# Side-chain swaps in a minibinder against a Paenibacillus LytTR protein

The target was a LytTR family transcriptional regulator DNA-binding domain-containing protein from Paenibacillus.

Target sequence: MDIIGIKLDNRPGLLTDIAEISEFSLYEVNWIDPFRRTAHSAKVPAYHTKDHSFVTLDRLIDLERAYSKFGFKRYDQSTLINEQRVQDKVAAKNGTRIYFVDGSYVIVRSKLNM

Starting minibinder: MKYKIEPVGNINPVIAKDGRKVYRIKLILNEIDLKTGEKKKVEKAVKITDSEEKAKQILRLLISYYSGVVN

Predicted complex (target, then binder):
């Protein structure tokens, strides 16, 4: 399933750069969490793949329902994890570190439940 | 101090050099200084797609992404 979004630039300090519109596959997404462009902007979903992150217009609550059939599950107040891409979960200082099959990871605030 | 950004955009159908119908998306950001009311225009990239529905999605995404108050 291909999604159109704005590809986030990891370069520091350049809001003046041209927004890069990109298509990405939901099947390559490891997790989704909230993103704000500024402190005053609305929260939008950011989709995280191994190397890139993309933002769309949807509300995160709507995505939890829509993507549950693709293996996305909410792990804390704000994070959807693609369980089909999870390789391992380990305890961390302030939550759980979730490793994905591509070697990337995210830390969620929920405690490790096996 | 603070600026309000009001994006304005349009979608123009055009015929490419090879005869294909394509859609050009143009975006202008109107930056308004909330203290002085001074206005400044910043032109952003033109995007091209062969789908009108994709052009509409992209324009909505760009308008939403740039709208709002910036420090």
């Amino acid at each position: 399933m291909d999604i159109i979004g704005i590809k986030l630039d990891n370069r520091p300090g350049l809001l003046t750069d041209i927004a890069e519109i990109s298509e990405f596959s939901l099947y390559e997404v490891n997790w989704i969490d909230p993103f704000r462009r500024t402190a005053h902007s609305a929260k939008v979903p950011a989709y995280h793949t191994k190397d890139h992150s993309f933002v769309t217009l949807d509300r995160l609550i709507d995505l939890e329902r829509a993507y549950s059939k693709f293996g996305f599950k909410r792990y804390d107040q704000s994070t959807l994890i693609n369980e089909q891409r999870v390789q391992d979960k380990v305890a961390a200082k302030n939550g759980t570190r979730i490793y994905f099959v591509d070697g990337s990871y995210v830390i969620v605030r929920s405690k490790l439940n096996m | 101090m603070k600026y309000k950004i009001e994006p304005v955009g349009n979608i123009n159908p055009v015929i490419a050099k090879d005869g294909r119908k394509v859609y050009r998306i143009k975006l202008i950001l109107n930056e308004i200084d909330l203290k002085t009311g001074e206005k400044k225009k910043v032109e952003k990239a033109v995007k091209i797609t062969d789908s009108e529905e994709k052009a509409k999605q992209i324009l909505r995404l760009l308008i939403s992404y740039y709208s709002g108050v910036v420090n």

All structures and binding outcomes here came from computer prediction rather than measurement.

## 1. p.Lys44Met/p.Leu62Arg/p.Ser64Asn

The binder's Lys44, on strand 3, hydrogen-bonded to the backbone of target Thr16. On the binder's helix, Leu62 rested against target Ile21 and Ser64 against target Leu57.

Predicted binding after these swaps was sharply reduced, and the variant was dropped. No reliable bound arrangement emerged. Putting charged arginine against hydrophobic Ile21 was a plausible cause, but no swap could be blamed individually.

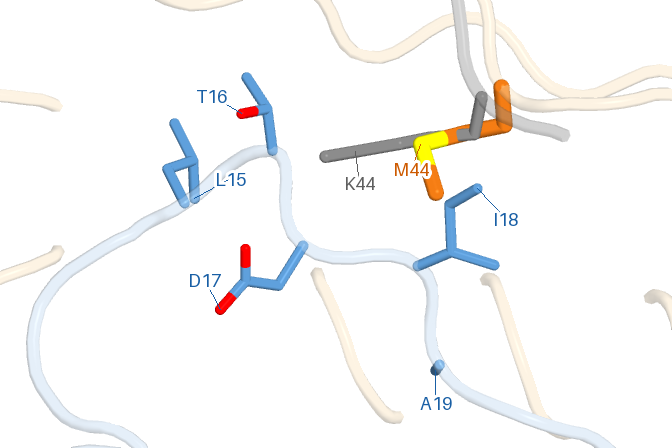
The p.Lys44Met swap near target Thr16, Asp17 and Ile18, with the old side chain gray, the new one orange and target residues blue. Throughout, dashed lines are the polar contacts of just the one model drawn; only those that persist from model to model count as bonds in the text.

## 2. p.Lys44Glu

This swap reversed the charge of the binder residue that bonded to target Thr16.

In silico, affinity was about the same, so the starting sequence remained the working design. Glu44 made no lasting contact, while binder Leu27, Leu29 and Tyr66 picked up target Ile18. The lysine's hydrogen bond seemed dispensable.

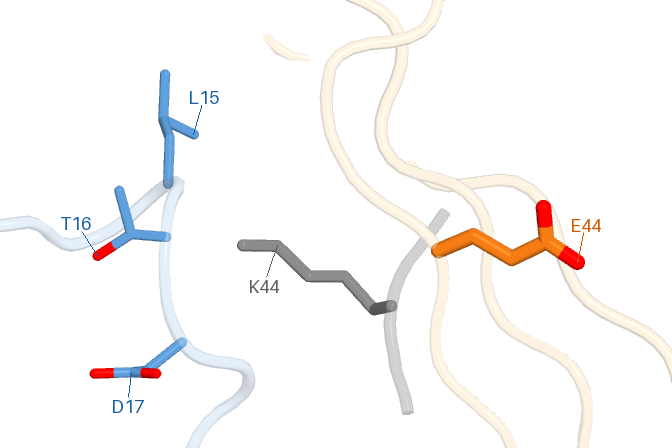
The p.Lys44Glu swap beside target Leu15, Thr16 and Asp17.

## 3. p.Lys2Leu/p.Ser64His/p.Tyr65His

Binder Lys2, in a loop, only grazed target His40, and Ser64 touched target Leu57. The helix residue Tyr65 lay against target Ile6, Arg37 and Val55, with a backbone hydrogen bond to Arg37.

The variant was predicted to bind about as tightly as the working design and was not kept. Leu2 had no steady partner, His64 retained Leu57, and His65 met target Ile6 and Ala19. Histidine's flat ring may have stood in for tyrosine's.

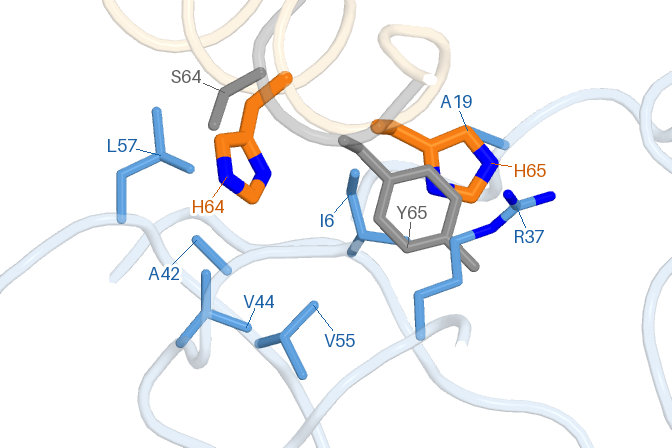
The p.Tyr65His and p.Ser64His swaps among target Ile6, Ala19, Arg37, Val55 and Leu57.

## 4. p.Ala45Val/p.Lys47Met/p.Tyr65Ile

On binder strand 3, Ala45 touched target Ile18, and Lys47 brushed target Ile18, Ala19 and Ile21. Tyr65 occupied the target's Ile6/Arg37/Val55 patch.

The combination appeared to impair modelled binding and was discarded. Its placement was too uncertain to read contacts. Isoleucine is hydrophobic but lacks a broad ring, which might have mattered, although the strand swaps could also have contributed.

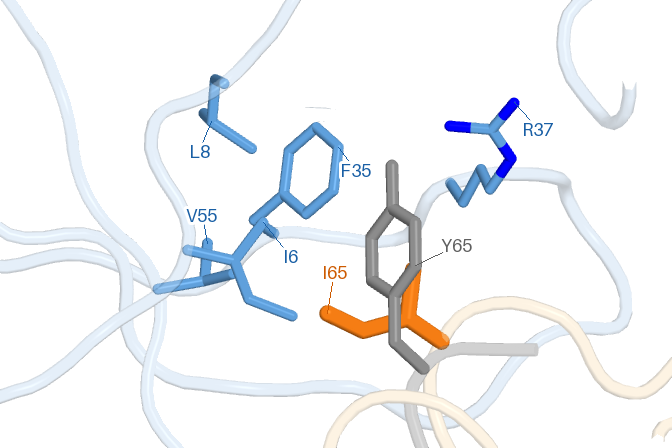
The p.Tyr65Ile swap facing target Ile6, Phe35, Arg37 and Val55.

## 5. p.Arg20Lys

Binder Arg20, on strand 2, had no regular contact with the target.

The variant roughly matched the working design in predicted binding and was not adopted. Lys20 also stayed clear, though binder Ala45 lost target Ile18. Conserving charge away from the interface probably changed little.

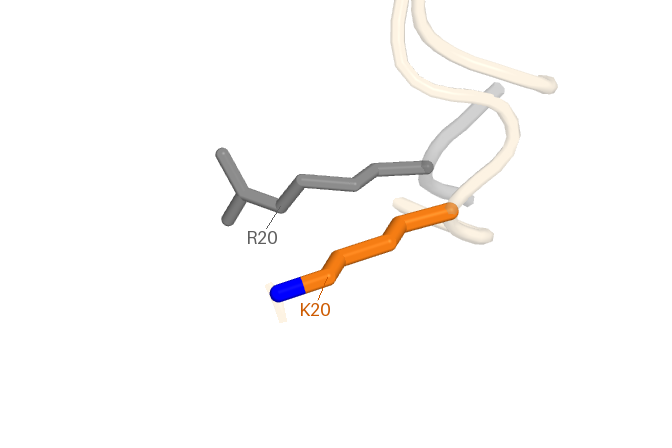
The p.Arg20Lys swap, with no target residue near enough to draw.

## 6. p.Gln57Val/p.Tyr65Asp

Both positions were on the binder helix, where Gln57 skimmed target Ile4 and Tyr65 covered target Ile6, Arg37 and Val55.

Computed binding fell steeply, and the pair was dropped. The complex could not be modelled with confidence. Aspartate likely suited the hydrophobic Ile6 and Val55 poorly, and valine, a weak helix former, may have added to the cost.

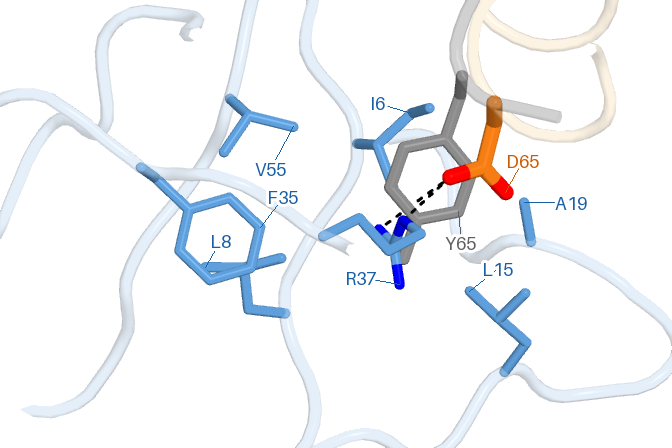
The p.Tyr65Asp swap near target Ile6, Leu8, Arg37 and Val55.

## 7. p.Tyr65Ile/p.Val69Tyr

Besides Tyr65 in its patch, this variant changed Val69, a binder loop residue that touched target His40 and made a backbone hydrogen bond to target Thr38.

In silico, the pair lowered affinity, so the working design stood. No trustworthy pose resulted. Ile65 had now appeared in two weaker variants with different companions, which cast suspicion on it without isolating it.

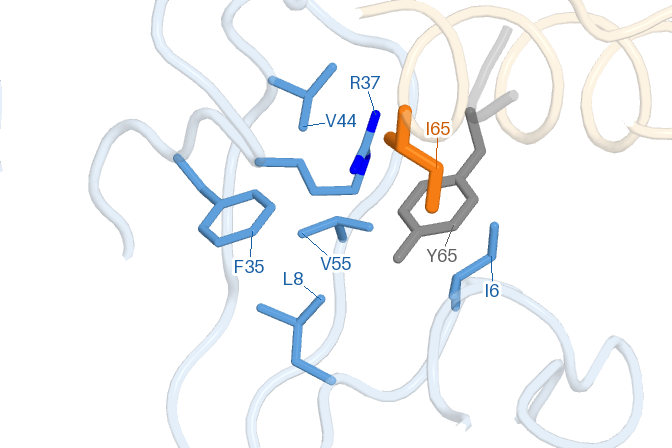
The p.Tyr65Ile swap with target Ile6, Leu8, Arg37 and Val55.

## 8. p.Lys2Val/p.Tyr65Val

Binder Lys2 sat at the fringe near target His40, whereas Tyr65 was well engaged with target Ile6, Arg37 and Val55.

These swaps were expected to make a weaker binder and were not retained. The binding mode was unclear. Since Lys2 had been replaced without evident harm in variant 3, the likelier cause was short, branched valine underfilling the tyrosine's site.

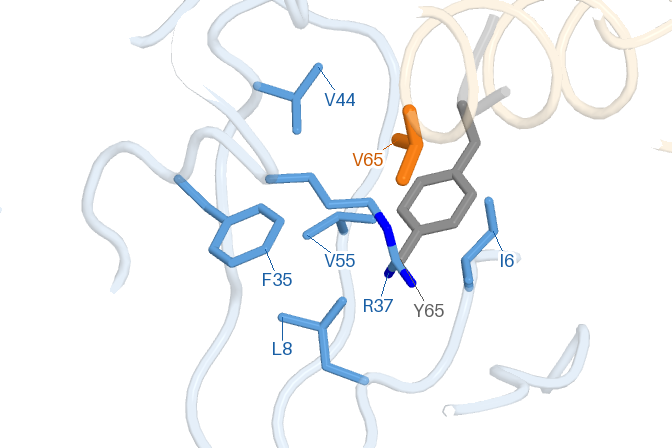
The p.Tyr65Val swap opposite target Ile6, Phe35, Arg37 and Val55.

## 9. p.Tyr65Asp

Here the only change was to the binder ring lying on target Ile6, Arg37 and Val55.

The swap appeared to weaken predicted binding and was rejected. Again there was no dependable pose, but this time position 65 alone was responsible. Any attraction to Arg37 apparently could not offset losing the ring and placing a charge on hydrophobic surface.

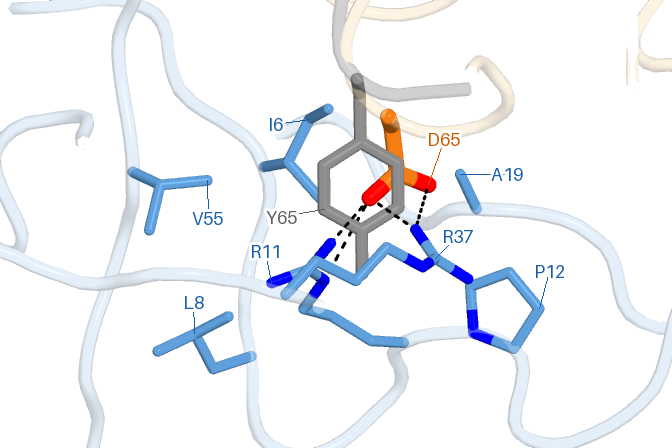
The p.Tyr65Asp swap alongside target Ile6, Ala19, Arg37 and Val55.

## 10. p.Lys47Arg/p.Tyr65Trp/p.Val69Asp

Binder Lys47 lightly touched target Ile18, Ala19 and Ile21. Tyr65 filled its usual patch, and Val69 engaged target Thr38 and His40.

The variant was level with the working design in computed binding and was not carried forward. Trp65 preserved the tyrosine's contacts and added target Phe35, supporting a preference for rings. Arg47 leaned on Ile21 and bonded to its backbone, while Asp69 let go of the target. Gains and losses may have cancelled.

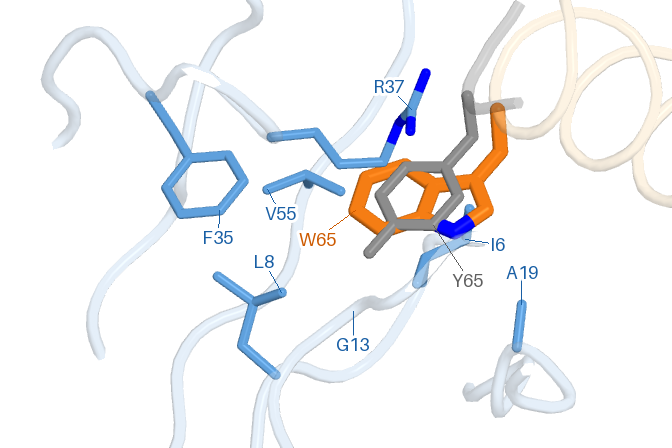
The p.Tyr65Trp swap against target Ile6, Phe35, Arg37 and Val55.

## 11. p.Tyr66Ser

Tyr66, at the end of the binder helix, lay on target Ala19 and hydrogen-bonded to its backbone. It also made a backbone hydrogen bond to target Arg37.

Predicted binding was reduced, and the working design was unchanged. No convincing complex formed. Serine retained a hydroxyl but was probably too small to replace the ring's reach and packing.

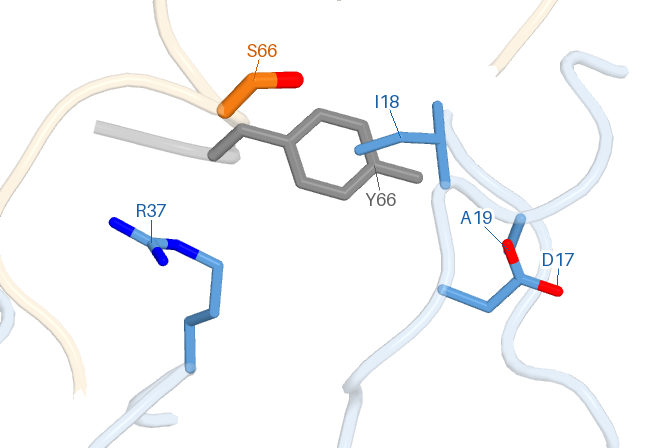
The p.Tyr66Ser swap near target Asp17, Ile18, Ala19 and Arg37.

## 12. p.Ala45Gln

The methyl group of Ala45, on binder strand 3, touched target Ile18.

In silico, this swap raised affinity, and the variant became the working design. Gln45 still touched Ile18, and binder Val42 and Glu43 now reached target Thr16. Binder Leu61 lost target Leu57, and Ser67 lost its backbone bond to target Arg37. The longer side chain may have seated the strand better against the target loop, though the contacts explained the gain only partly.

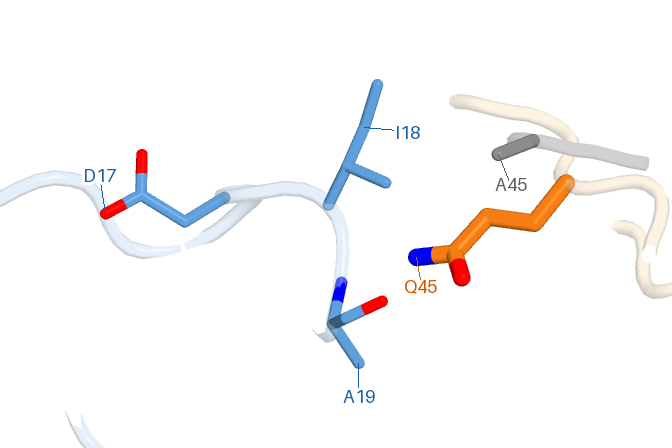
The p.Ala45Gln swap beside target Asp17, Ile18 and Ala19.

## 13. p.Met1Pro/p.Glu43Phe

Binder Met1 had no consistent target contact, while Glu43 on strand 3 rested on target Thr16.

The pair was predicted to bind more tightly than the working design and replaced it. Pro1 stayed unengaged, but Phe43 spread across target Thr16, Asp17 and Ile18. Binder Leu61 regained target Leu57, while Gln45 lost Ile18 and Val69 lost its bond to target Thr38. Broader packing or removing a negative charge near Asp17 could have helped, but neither swap was tested alone.

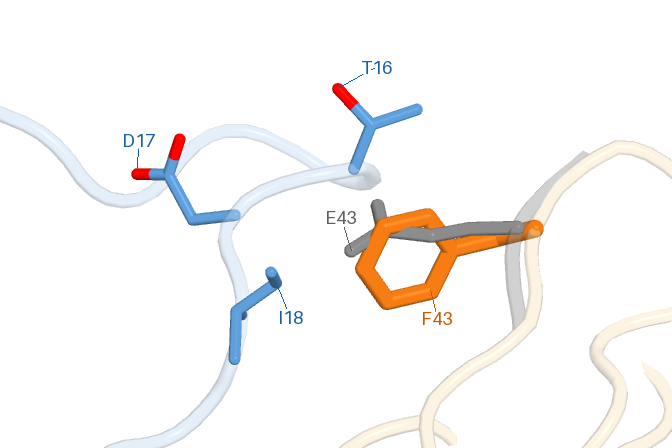
The p.Glu43Phe swap over target Thr16, Asp17 and Ile18.

## 14. p.Val42Lys/p.Val69Pro

Val42 on binder strand 3 now only grazed target Thr16, and the loop residue Val69 touched target His40.

Together the swaps appeared to improve modelled binding, and both entered the working design. Lys42 had no stable partner. Pro69 kept His40, which binder Pro1 now also touched. Proline may have stiffened the tail, but the contacts did not settle which swap helped.

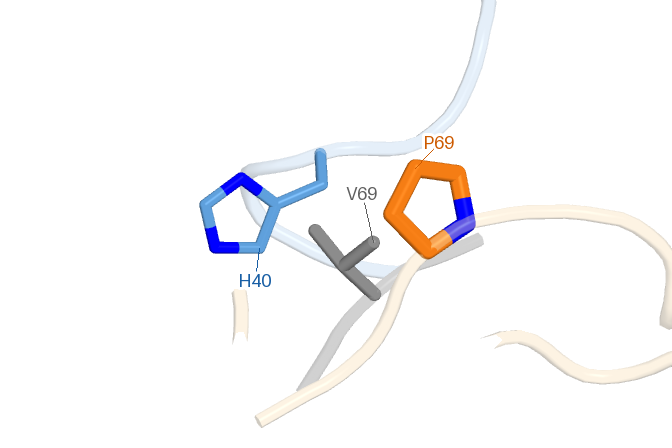
The p.Val69Pro swap next to target His40.

## 15. p.Phe43His/p.Asn71Asp

Binder Phe43 lay on target Thr16 and Ile18, and the terminal Asn71 hydrogen-bonded to target His40.

The variant about equalled the working design in predicted affinity and was set aside. His43 kept only Thr16, and Asp71 preserved the His40 bond. Binder Leu29 and Tyr66 gained Thr16, and Pro69 made a backbone bond to target Thr38. Phenylalanine did not seem essential at position 43.

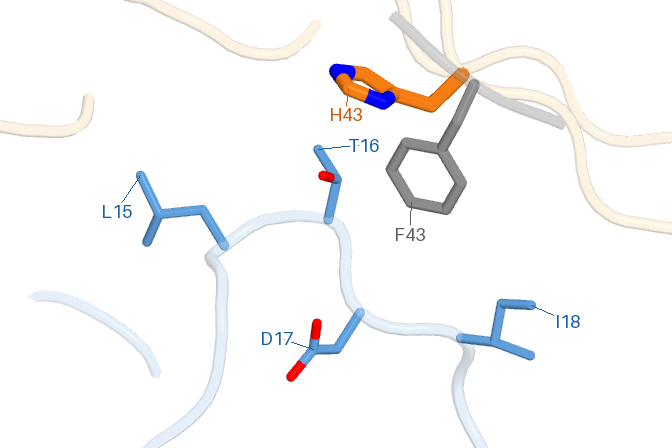
The p.Phe43His swap near target Thr16, Asp17 and Ile18.

## 16. p.Asn10Asp/p.Phe43Ser/p.Tyr66Phe

Asn10 on binder strand 1 was off the interface, and Phe43 covered target Thr16 and Ile18. Tyr66 touched target Ala19, hydrogen-bonded to the backbone of target Asp17 and Ala19, and made a backbone bond to target Arg37.

Computed binding improved, and all three swaps were kept. Asp10 remained uninvolved. Phe66 lay across Asp17, Ile18 and Ala19 and retained the Arg37 bond. Binder Ser43, Leu29 and Lys42 gathered around Asp17, and Gln45 bonded to its backbone. Removing bulk and a hydroxyl may have let the target loop settle closer, though the credit belonged to the set.

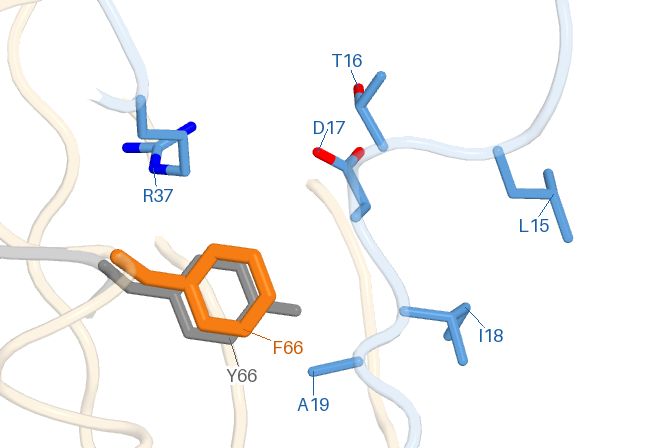
The p.Tyr66Phe swap against target Asp17, Ile18, Ala19 and Arg37.

## The final design

Variant 16 was the best overall, with a confidently modelled interface and far stronger predicted binding than the start. It carried p.Met1Pro/p.Asn10Asp/p.Val42Lys/p.Glu43Ser/p.Ala45Gln/p.Tyr66Phe/p.Val69Pro.

Final sequence: PKYKIEPVGDINPVIAKDGRKVYRIKLILNEIDLKTGEKKKKSKQVKITDSEEKAKQILRLLISYFSGPVN

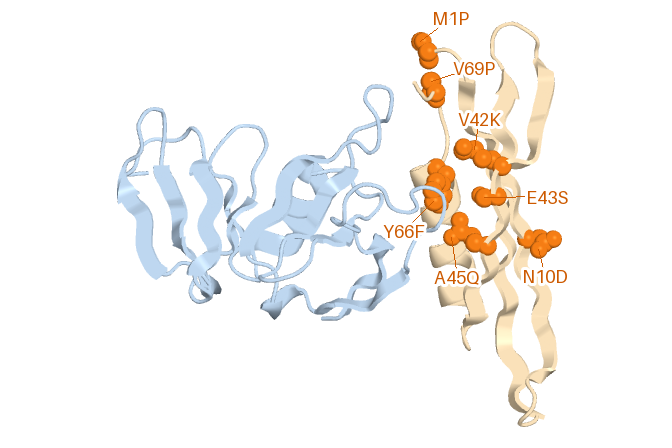
The final complex, with the target pale blue, the binder pale orange and side chains differing from the start as orange spheres.

## What this target wants from a binder

The predictions favored aromatic rings at binder positions 65 and 66. Against target Ile6, Arg37 and Val55, Tyr65 served well, and variants with histidine or tryptophan held level. Against the target's Asp17–Ala19 loop, position 66 could do without its hydroxyl but apparently needed its ring.

Binder Ile58 and Leu62 covered target Ile21, Leu61 covered target Gly5, Ile6, Thr56 and Leu57, and Lys54 formed a salt bridge with target Glu23. These contacts persisted in the final model, although none was tested singly.

On strand 3, the predictions favored Gln45, the only swap that helped on its own and which ultimately bonded to the backbone of target Asp17 and Ala19. Lys42 ended in a salt bridge with Asp17, and positions 43 and 44 tolerated quite different side chains. Pro1 and Pro69 rested on target His40.

The predictions argued most clearly against Asp65 and Ser66. Ile65, Val65 and Arg62 also looked worth avoiding, though each was seen only alongside other swaps.